Engineer: The target is a Sphingobacterium peptidyl-prolyl cis-trans isomerase: MASTKYLKKIKDLAERNLKDGIAFLAENAKRDTVIVTSSGVQYEILKEGSGEIPTAKAKVLCHYKGTLLDGTVFDSSYKRRKPEAFLVRELIRGWQEVLVMMPVGSHWKIYIPSHLAYGFESLTESSGGNCTLIFEMELKAIL

The starting design is a 63-residue minibinder: MEIIKYVVLTADRYIVHLFDEDDEIRAANVGRDDDGNLEVVPSSNVSEADAAEIIRLFPEVLQ

Modelled complex:
Amino acid sequence: MASTKYLKKIKDLAERNLKDGIAFLAENAKRDTVIVTSSGVQYEILKEGSGEIPTAKAKVLCHYKGTLLDGTVFDSSYKRRKPEAFLVRELIRGWQEVLVMMPVGSHWKIYIPSHLAYGFESLTESSGGNCTLIFEMELKAIL
Amino acid sequence: MEIIKYVVLTADRYIVHLFDEDDEIRAANVGRDDDGNLEVVPSSNVSEADAAEIIRLFPEVLQ
Repeated sequence: MASTKYLKKIKDLAERNLKDGIAFLAENAKRDTVIVTSSGVQYEILKEGSGEIPTAKAKVLCHYKGTLLDGTVFDSSYKRRKPEAFLVRELIRGWQEVLVMMPVGSHWKIYIPSHLAYGFESLTESSGGNCTLIFEMELKAIL
Repeated sequence: MEIIKYVVLTADRYIVHLFDEDDEIRAANVGRDDDGNLEVVPSSNVSEADAAEIIRLFPEVLQ
């Protein structure tokens, strides 16, 4: 019974989050520093690196912080004080698309629509799904 | 405590959704330390007791 009410609340929030994400991305795309990709991922170069760019088959070492549009941090390697290693092809679609454009040494801000991230999945106890995500990502190395 | 579901953020990092002993909805960020042991990120909105219980229960959920 609690799970049924919880599931309905999550579905209702997901509809709102989708609308809010679409509106946010439309407004964010107007900013001169933001580059919009054909898939709908947006990014902003805070620091451009000079190293190699990963392929889709690469293993990478990254620092990152992921937030919801309201600023809630749902994951951060900085809080753990250790960068994390990833196989590019195992990551959410939005990360995969960005990493193959990103030279080692770069620090980018990345805006990912929910269908290229975690979709309907809720990332906190109260957010609901369909969240547009904001990441700051530092690409430290290709391993 | 009852684990409801989990979301895989990466291969070894999860958001675990649960009901605590008061039937409140919680979400915990669960990863692995350098030795491969599960750990709940300290900033998660769960008590130390709940974190220990997650570590006990979540491996069975992952099976």

Where do they meet?

Analyst: Three binder strands and nearby loops face a site that mixes the target's aromatic Tyr6, Phe74, Phe86 and Tyr118 with charged residues, including its Asp75, Arg80, Glu121 and Glu125. All structures and outcomes here are computed, not measured.

Engineer: The first round makes p.Ile15Val and p.Asn45Leu in the binder. Ile15 grazes target Phe74 and Leu123, and Asn45 hydrogen-bonds to target Glu125. Would this variant beat the start?

Analyst: Probably not; it would fall short. No reliable pose emerges. Leucine cannot make that hydrogen bond, but either mutation could be responsible. The start remains the baseline, which changes only when a variant beats it.

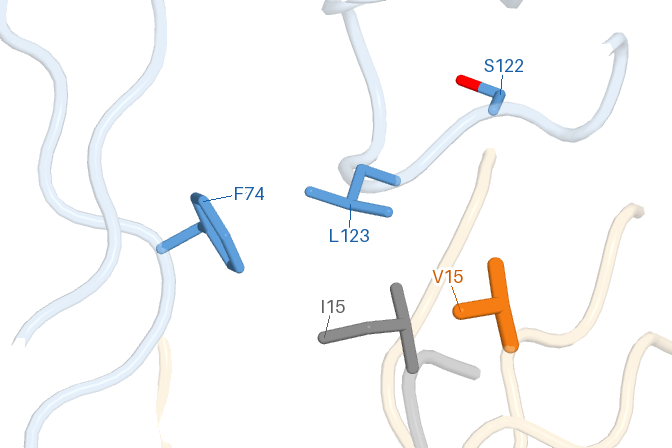
p.Ile15Val near target Phe74, Ser122 and Leu123, with the old side chain gray, the new orange and target residues blue. Each close-up shows one of several predicted models, with close polar atoms joined by dashes; the text follows the consensus of the predictions, so the two can differ.

Engineer: Lys5 forms a salt bridge with target Glu121, and Thr10 rests against target Phe86. Are p.Lys5Asn and p.Thr10Ile likely to hurt the interaction?

Analyst: No, it probably stays the same. Asn5 loses the bridge, Ile10 keeps target Phe86, and binder Leu9 gains target Phe74. The bridge may be dispensable, or its loss offset.

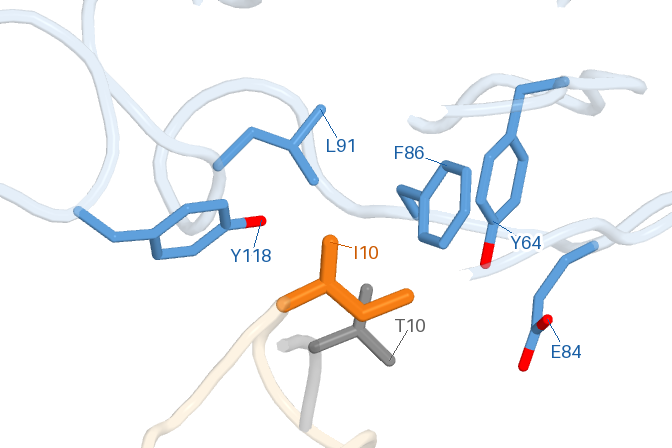
p.Thr10Ile near target Tyr64, Phe86 and Leu91.

Engineer: Next, p.Thr10Arg changes that same threonine, while p.Ala27Tyr replaces an alanine lying against target Thr124 and Glu125. Which binds more tightly, variant or baseline?

Analyst: The baseline, by prediction. The variant cannot be placed confidently, so crowding by either larger side chain is only a guess.

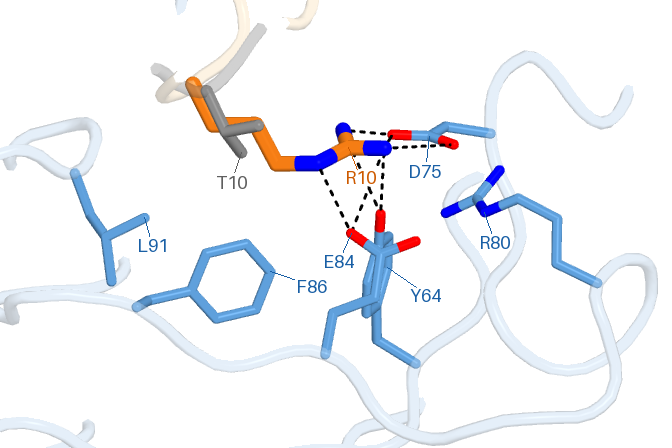
p.Thr10Arg near target Arg80, Glu84 and Phe86.

Engineer: Leu9 contacts target Asp75 and Tyr118, with a backbone hydrogen bond to the latter. Assess whether p.Leu9Met damages binding when paired with p.Ile15Val, at the lightly touching isoleucine.

Analyst: It does; predicted binding suffers, and the pose is uncertain. Both variants with Val15 fall short, but neither isolates it.

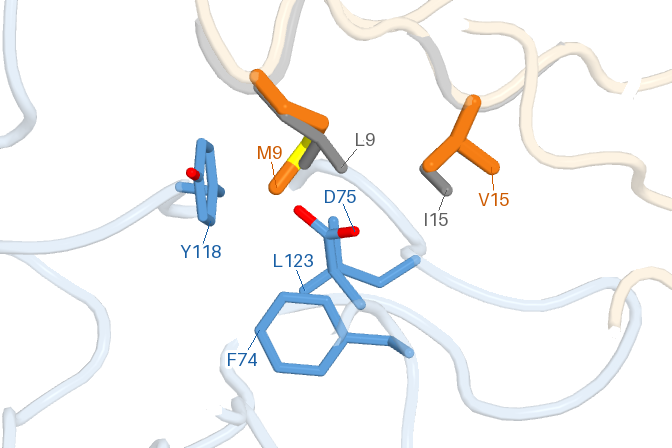
p.Leu9Met and p.Ile15Val laid onto the earlier pose, near target Phe74, Asp75, Tyr118 and Leu123.

Engineer: Ile25 leans on target Tyr6 and Glu125. Weaker or stronger with p.Ile25Tyr?

Analyst: Neither, as modelled. Tyr25 keeps only the contact with target Tyr6, so the ring seems to add nothing overall.

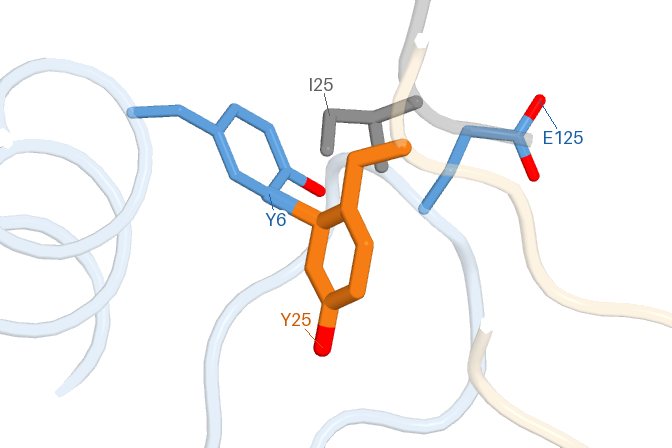
p.Ile25Tyr near target Tyr6 and Glu125.

Engineer: Val41, in a binder loop, just brushes target Arg80. If built, would p.Val41Asp beat the baseline?

Analyst: Most likely, and by a wide margin. Asp41 forms a salt bridge with target Arg80, probably supplying a complementary charge where valine offers little. This becomes the baseline.

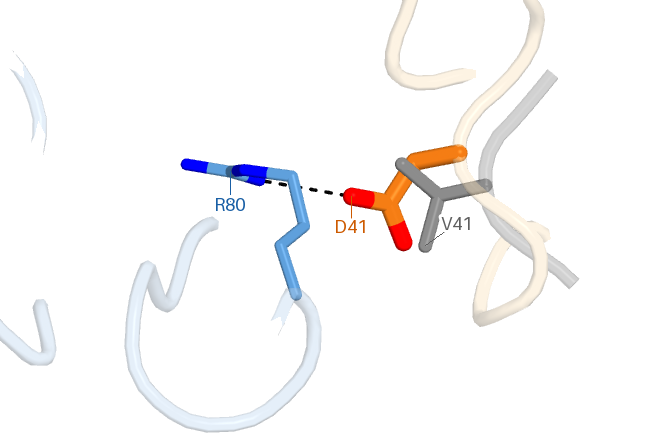
p.Val41Asp near target Arg80.

Engineer: Back to Thr10, on target Phe86, and Ala27, on target Thr124 and Glu125. Would p.Thr10Leu with p.Ala27Asp hurt?

Analyst: Yes, likely a great deal. Leu10 reaches target Tyr64, Phe86, Leu91 and Trp95. Asp27 hydrogen-bonds to the backbone of target Glu125 but puts like charges together, and binder Asn45 loses its bond to that glutamate. Repulsion may outweigh the added packing, though neither mutation is isolated.

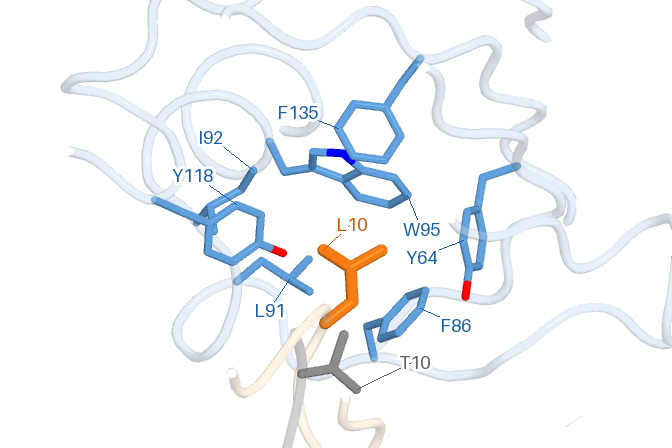
p.Thr10Leu near target Tyr64, Phe86, Leu91 and Trp95.

Engineer: Lys5 pairs with target Glu121, and Asn29 hydrogen-bonds to target Asp75 and the Phe74 backbone. Compare p.Lys5Arg plus p.Asn29His with the baseline: which binds more tightly?

Analyst: The baseline, by a large predicted margin. Arg5 keeps its bridge, while His29 holds target Phe74 but loses Asp75. Binder Arg13 switches from target Glu84 to Asp75, and Asp41 loses its bridge to target Arg80. A disturbed polar network may be the cost.

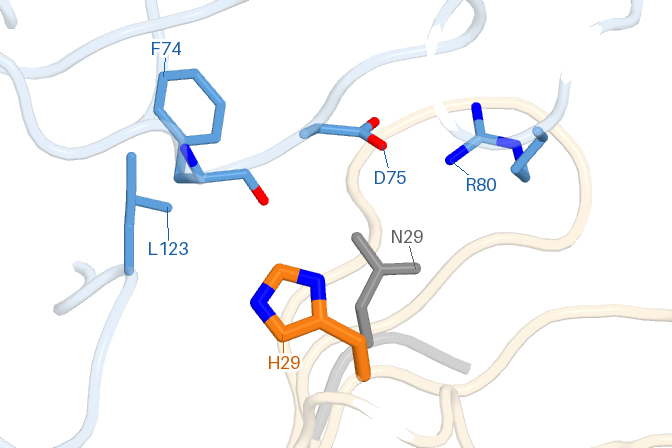
p.Asn29His near target Phe74, Asp75 and Arg80.

Engineer: Val8 skims target Tyr118, while Arg13 bridges to target Glu84 and lies against the target's like-charged Arg80. Weaker or stronger with p.Val8Tyr and p.Arg13Trp?

Analyst: Far weaker, by prediction, with no dependable pose. Tryptophan cannot form the salt bridge, and either ring might fit poorly.

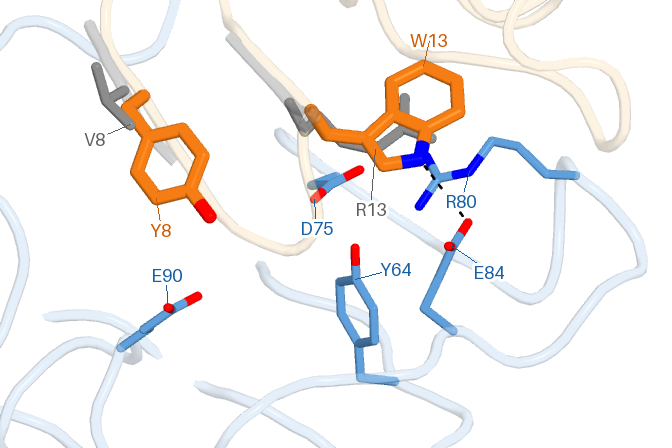
p.Arg13Trp and p.Val8Tyr with target Asp75, Arg80, Glu84 and Glu90.

Engineer: Would p.Leu9Arg alone, replacing the first-strand leucine against target Asp75 and Tyr118, beat the baseline?

Analyst: Probably not; it would fall far short. No convincing pose emerges. Despite the nearby aspartate, this spot may not accommodate a long, charged side chain.

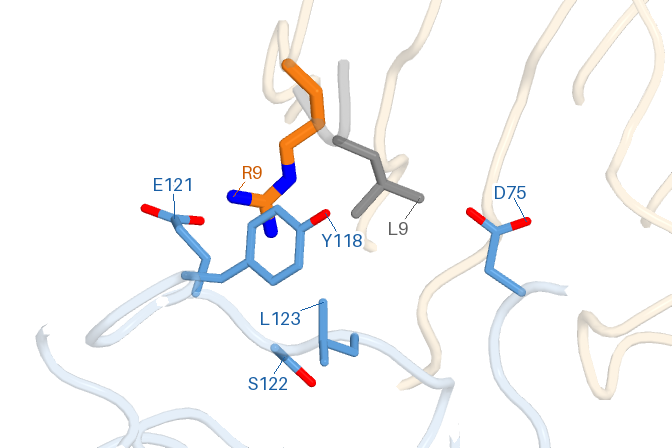
p.Leu9Arg near target Asp75, Tyr118 and Glu121.

Engineer: In the binder's loops, Ala11 hardly reaches target Glu90, and Glu21 has no lasting contact. Are p.Ala11Pro and p.Glu21Asn likely to hurt?

Analyst: No, they should help. Pro11 settles against target Glu90, Asn21 stays unengaged, and Ile25 loses target Glu125. Proline may stiffen the loop, though the credit belongs to the pair. Both carry forward.

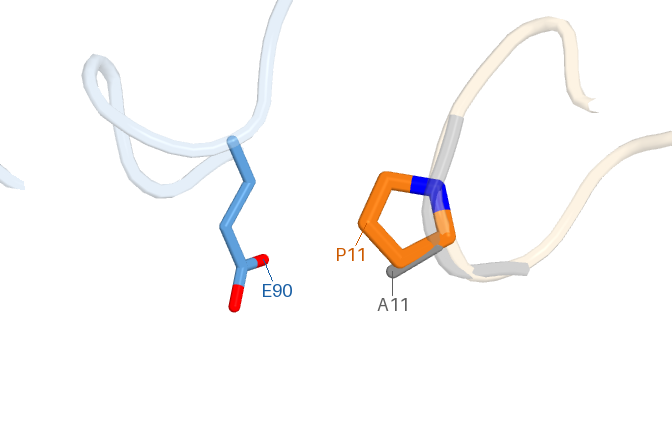
p.Ala11Pro near target Glu90.

Engineer: Ile25 now rests only on target Tyr6, and Ser44 has no stable target partner. Which binds more tightly, the baseline or p.Ile25Pro with p.Ser44Asn?

Analyst: The variant is expected to. Pro25 keeps target Tyr6, binder Phe19 joins it there, and Asn44 stays free. Ala27 gains a backbone hydrogen bond to target Glu125, although Asp41 nears the target's like-charged Asp75. The third strand may sit better. Both mutations enter the baseline.

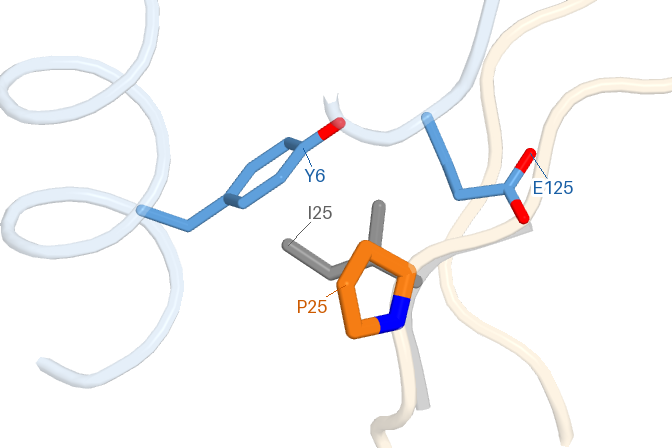
p.Ile25Pro near target Tyr6 and Glu125.

Engineer: Pro25 sits on target Tyr6, and Arg26 grazes target Glu125. Assess whether p.Pro25Ser with p.Arg26Glu damages binding.

Analyst: It does; computed binding suffers badly. Ser25 only brushes target Tyr6 and Glu125, and Glu26 grazes the latter. Phe19 loses target Ser3, and Ala27 loses its backbone bond. Lost packing, added negative charge or both could explain it.

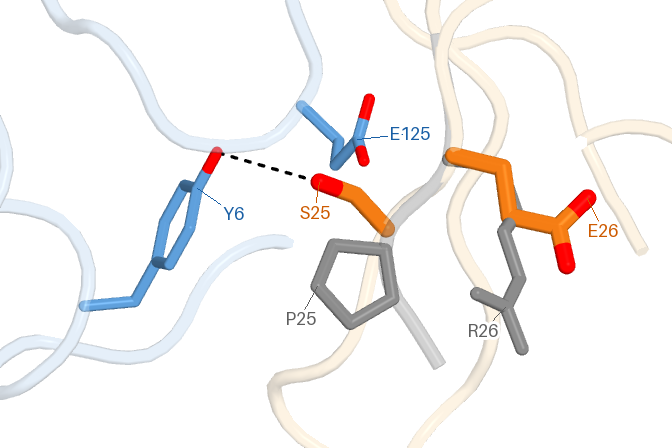
p.Pro25Ser and p.Arg26Glu near target Tyr6 and Glu125.

Engineer: Leu9 now nestles against target Phe74, Asp75 and Tyr118. Weaker or stronger with p.Leu9His?

Analyst: Much weaker, as modelled. His9 keeps those contacts and adds hydrogen bonds to target Asp75 and Tyr118, but Thr10 loses target Leu91 and Asn29 loses its bond to target Phe74. The new bonds may not repay the cost of burying a polar ring and shifting its neighbours.

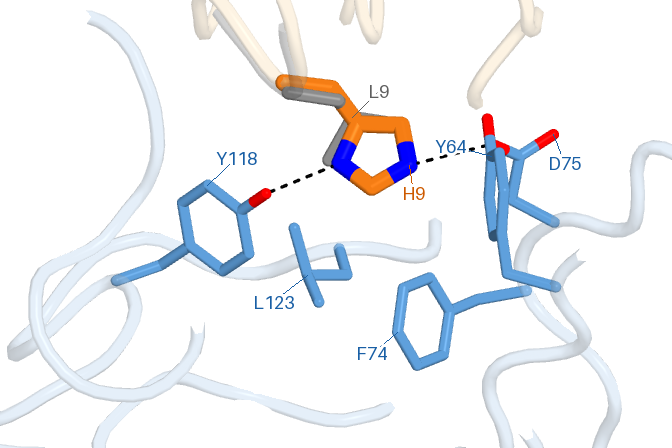
p.Leu9His near target Phe74, Asp75 and Tyr118.

Engineer: His17, on the second strand, touches target Ser122 and hydrogen-bonds to its backbone. Is p.His17Leu likely to hurt?

Analyst: No, the interaction probably holds level. Leu17 only skims target Ser122, Thr124 and Glu125, while binder Val7 gains target Tyr118, perhaps compensating.

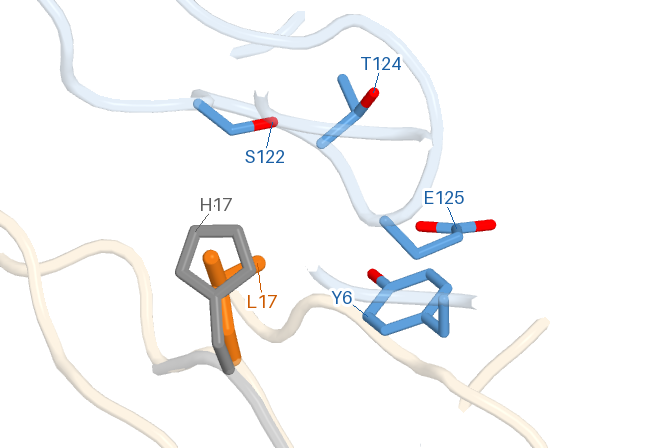
p.His17Leu near target Ser122, Thr124 and Glu125.

Engineer: Val8 scarcely meets target Tyr118, and Arg32 has no persistent contact. Assess whether p.Val8Glu with p.Arg32Tyr damages binding.

Analyst: It doesn't; predicted binding is stable. Glu8 remains marginal and Tyr32 unengaged, which probably explains the tolerance.

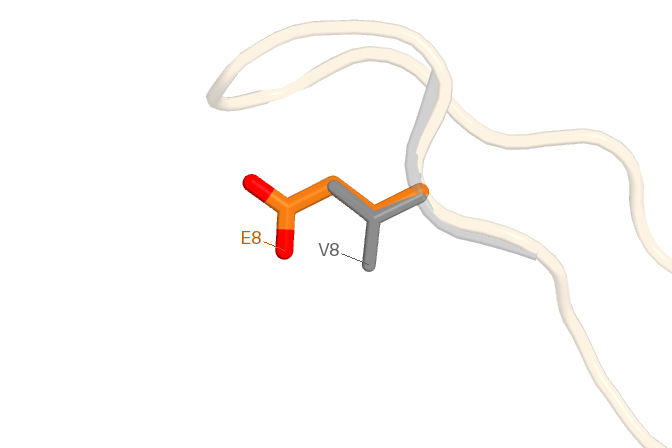
p.Val8Glu, with no target residue close enough to draw.

Engineer: Which design is best overall?

Analyst: The one carrying p.Ala11Pro, p.Glu21Asn, p.Ile25Pro, p.Val41Asp and p.Ser44Asn. Its modelled interface is confident, and it is predicted to bind far better than the start: MEIIKYVVLTPDRYIVHLFDNDDEPRAANVGRDDDGNLEVDPSNNVSEADAAEIIRLFPEVLQ

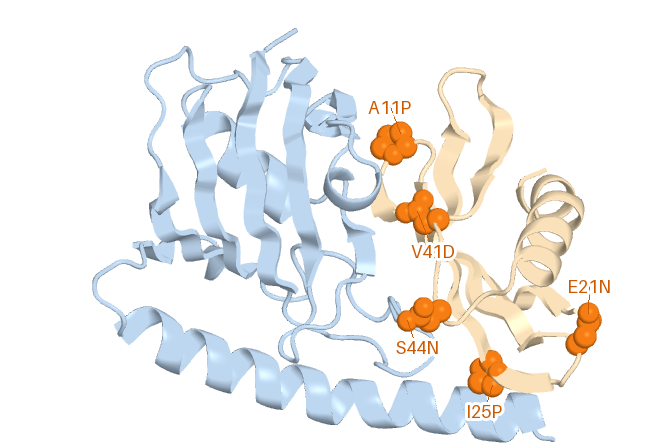
The final complex, target pale blue and binder pale orange, with side chains that differ from the start as orange spheres.

Engineer: What does this target want from a binder?

Analyst: The predictions most clearly favor aspartate at binder position 41, facing target Arg80, and hydrophobic leucine at 9, against target Phe74 and Tyr118. On evidence from paired mutations, they also favor prolines at 11 and 25, against target Glu90 and Tyr6 respectively, small Ala27 beside target Glu125, and the polar Arg13, Asn29 and Asn45. Binder positions 5, 17 and 32 look more forgiving.

They disfavor arginine or histidine at 9 and, less certainly, acids at 26 or 27 near target Glu125. Extra contacts appear not to pay when they disrupt the hydrogen bonds around them.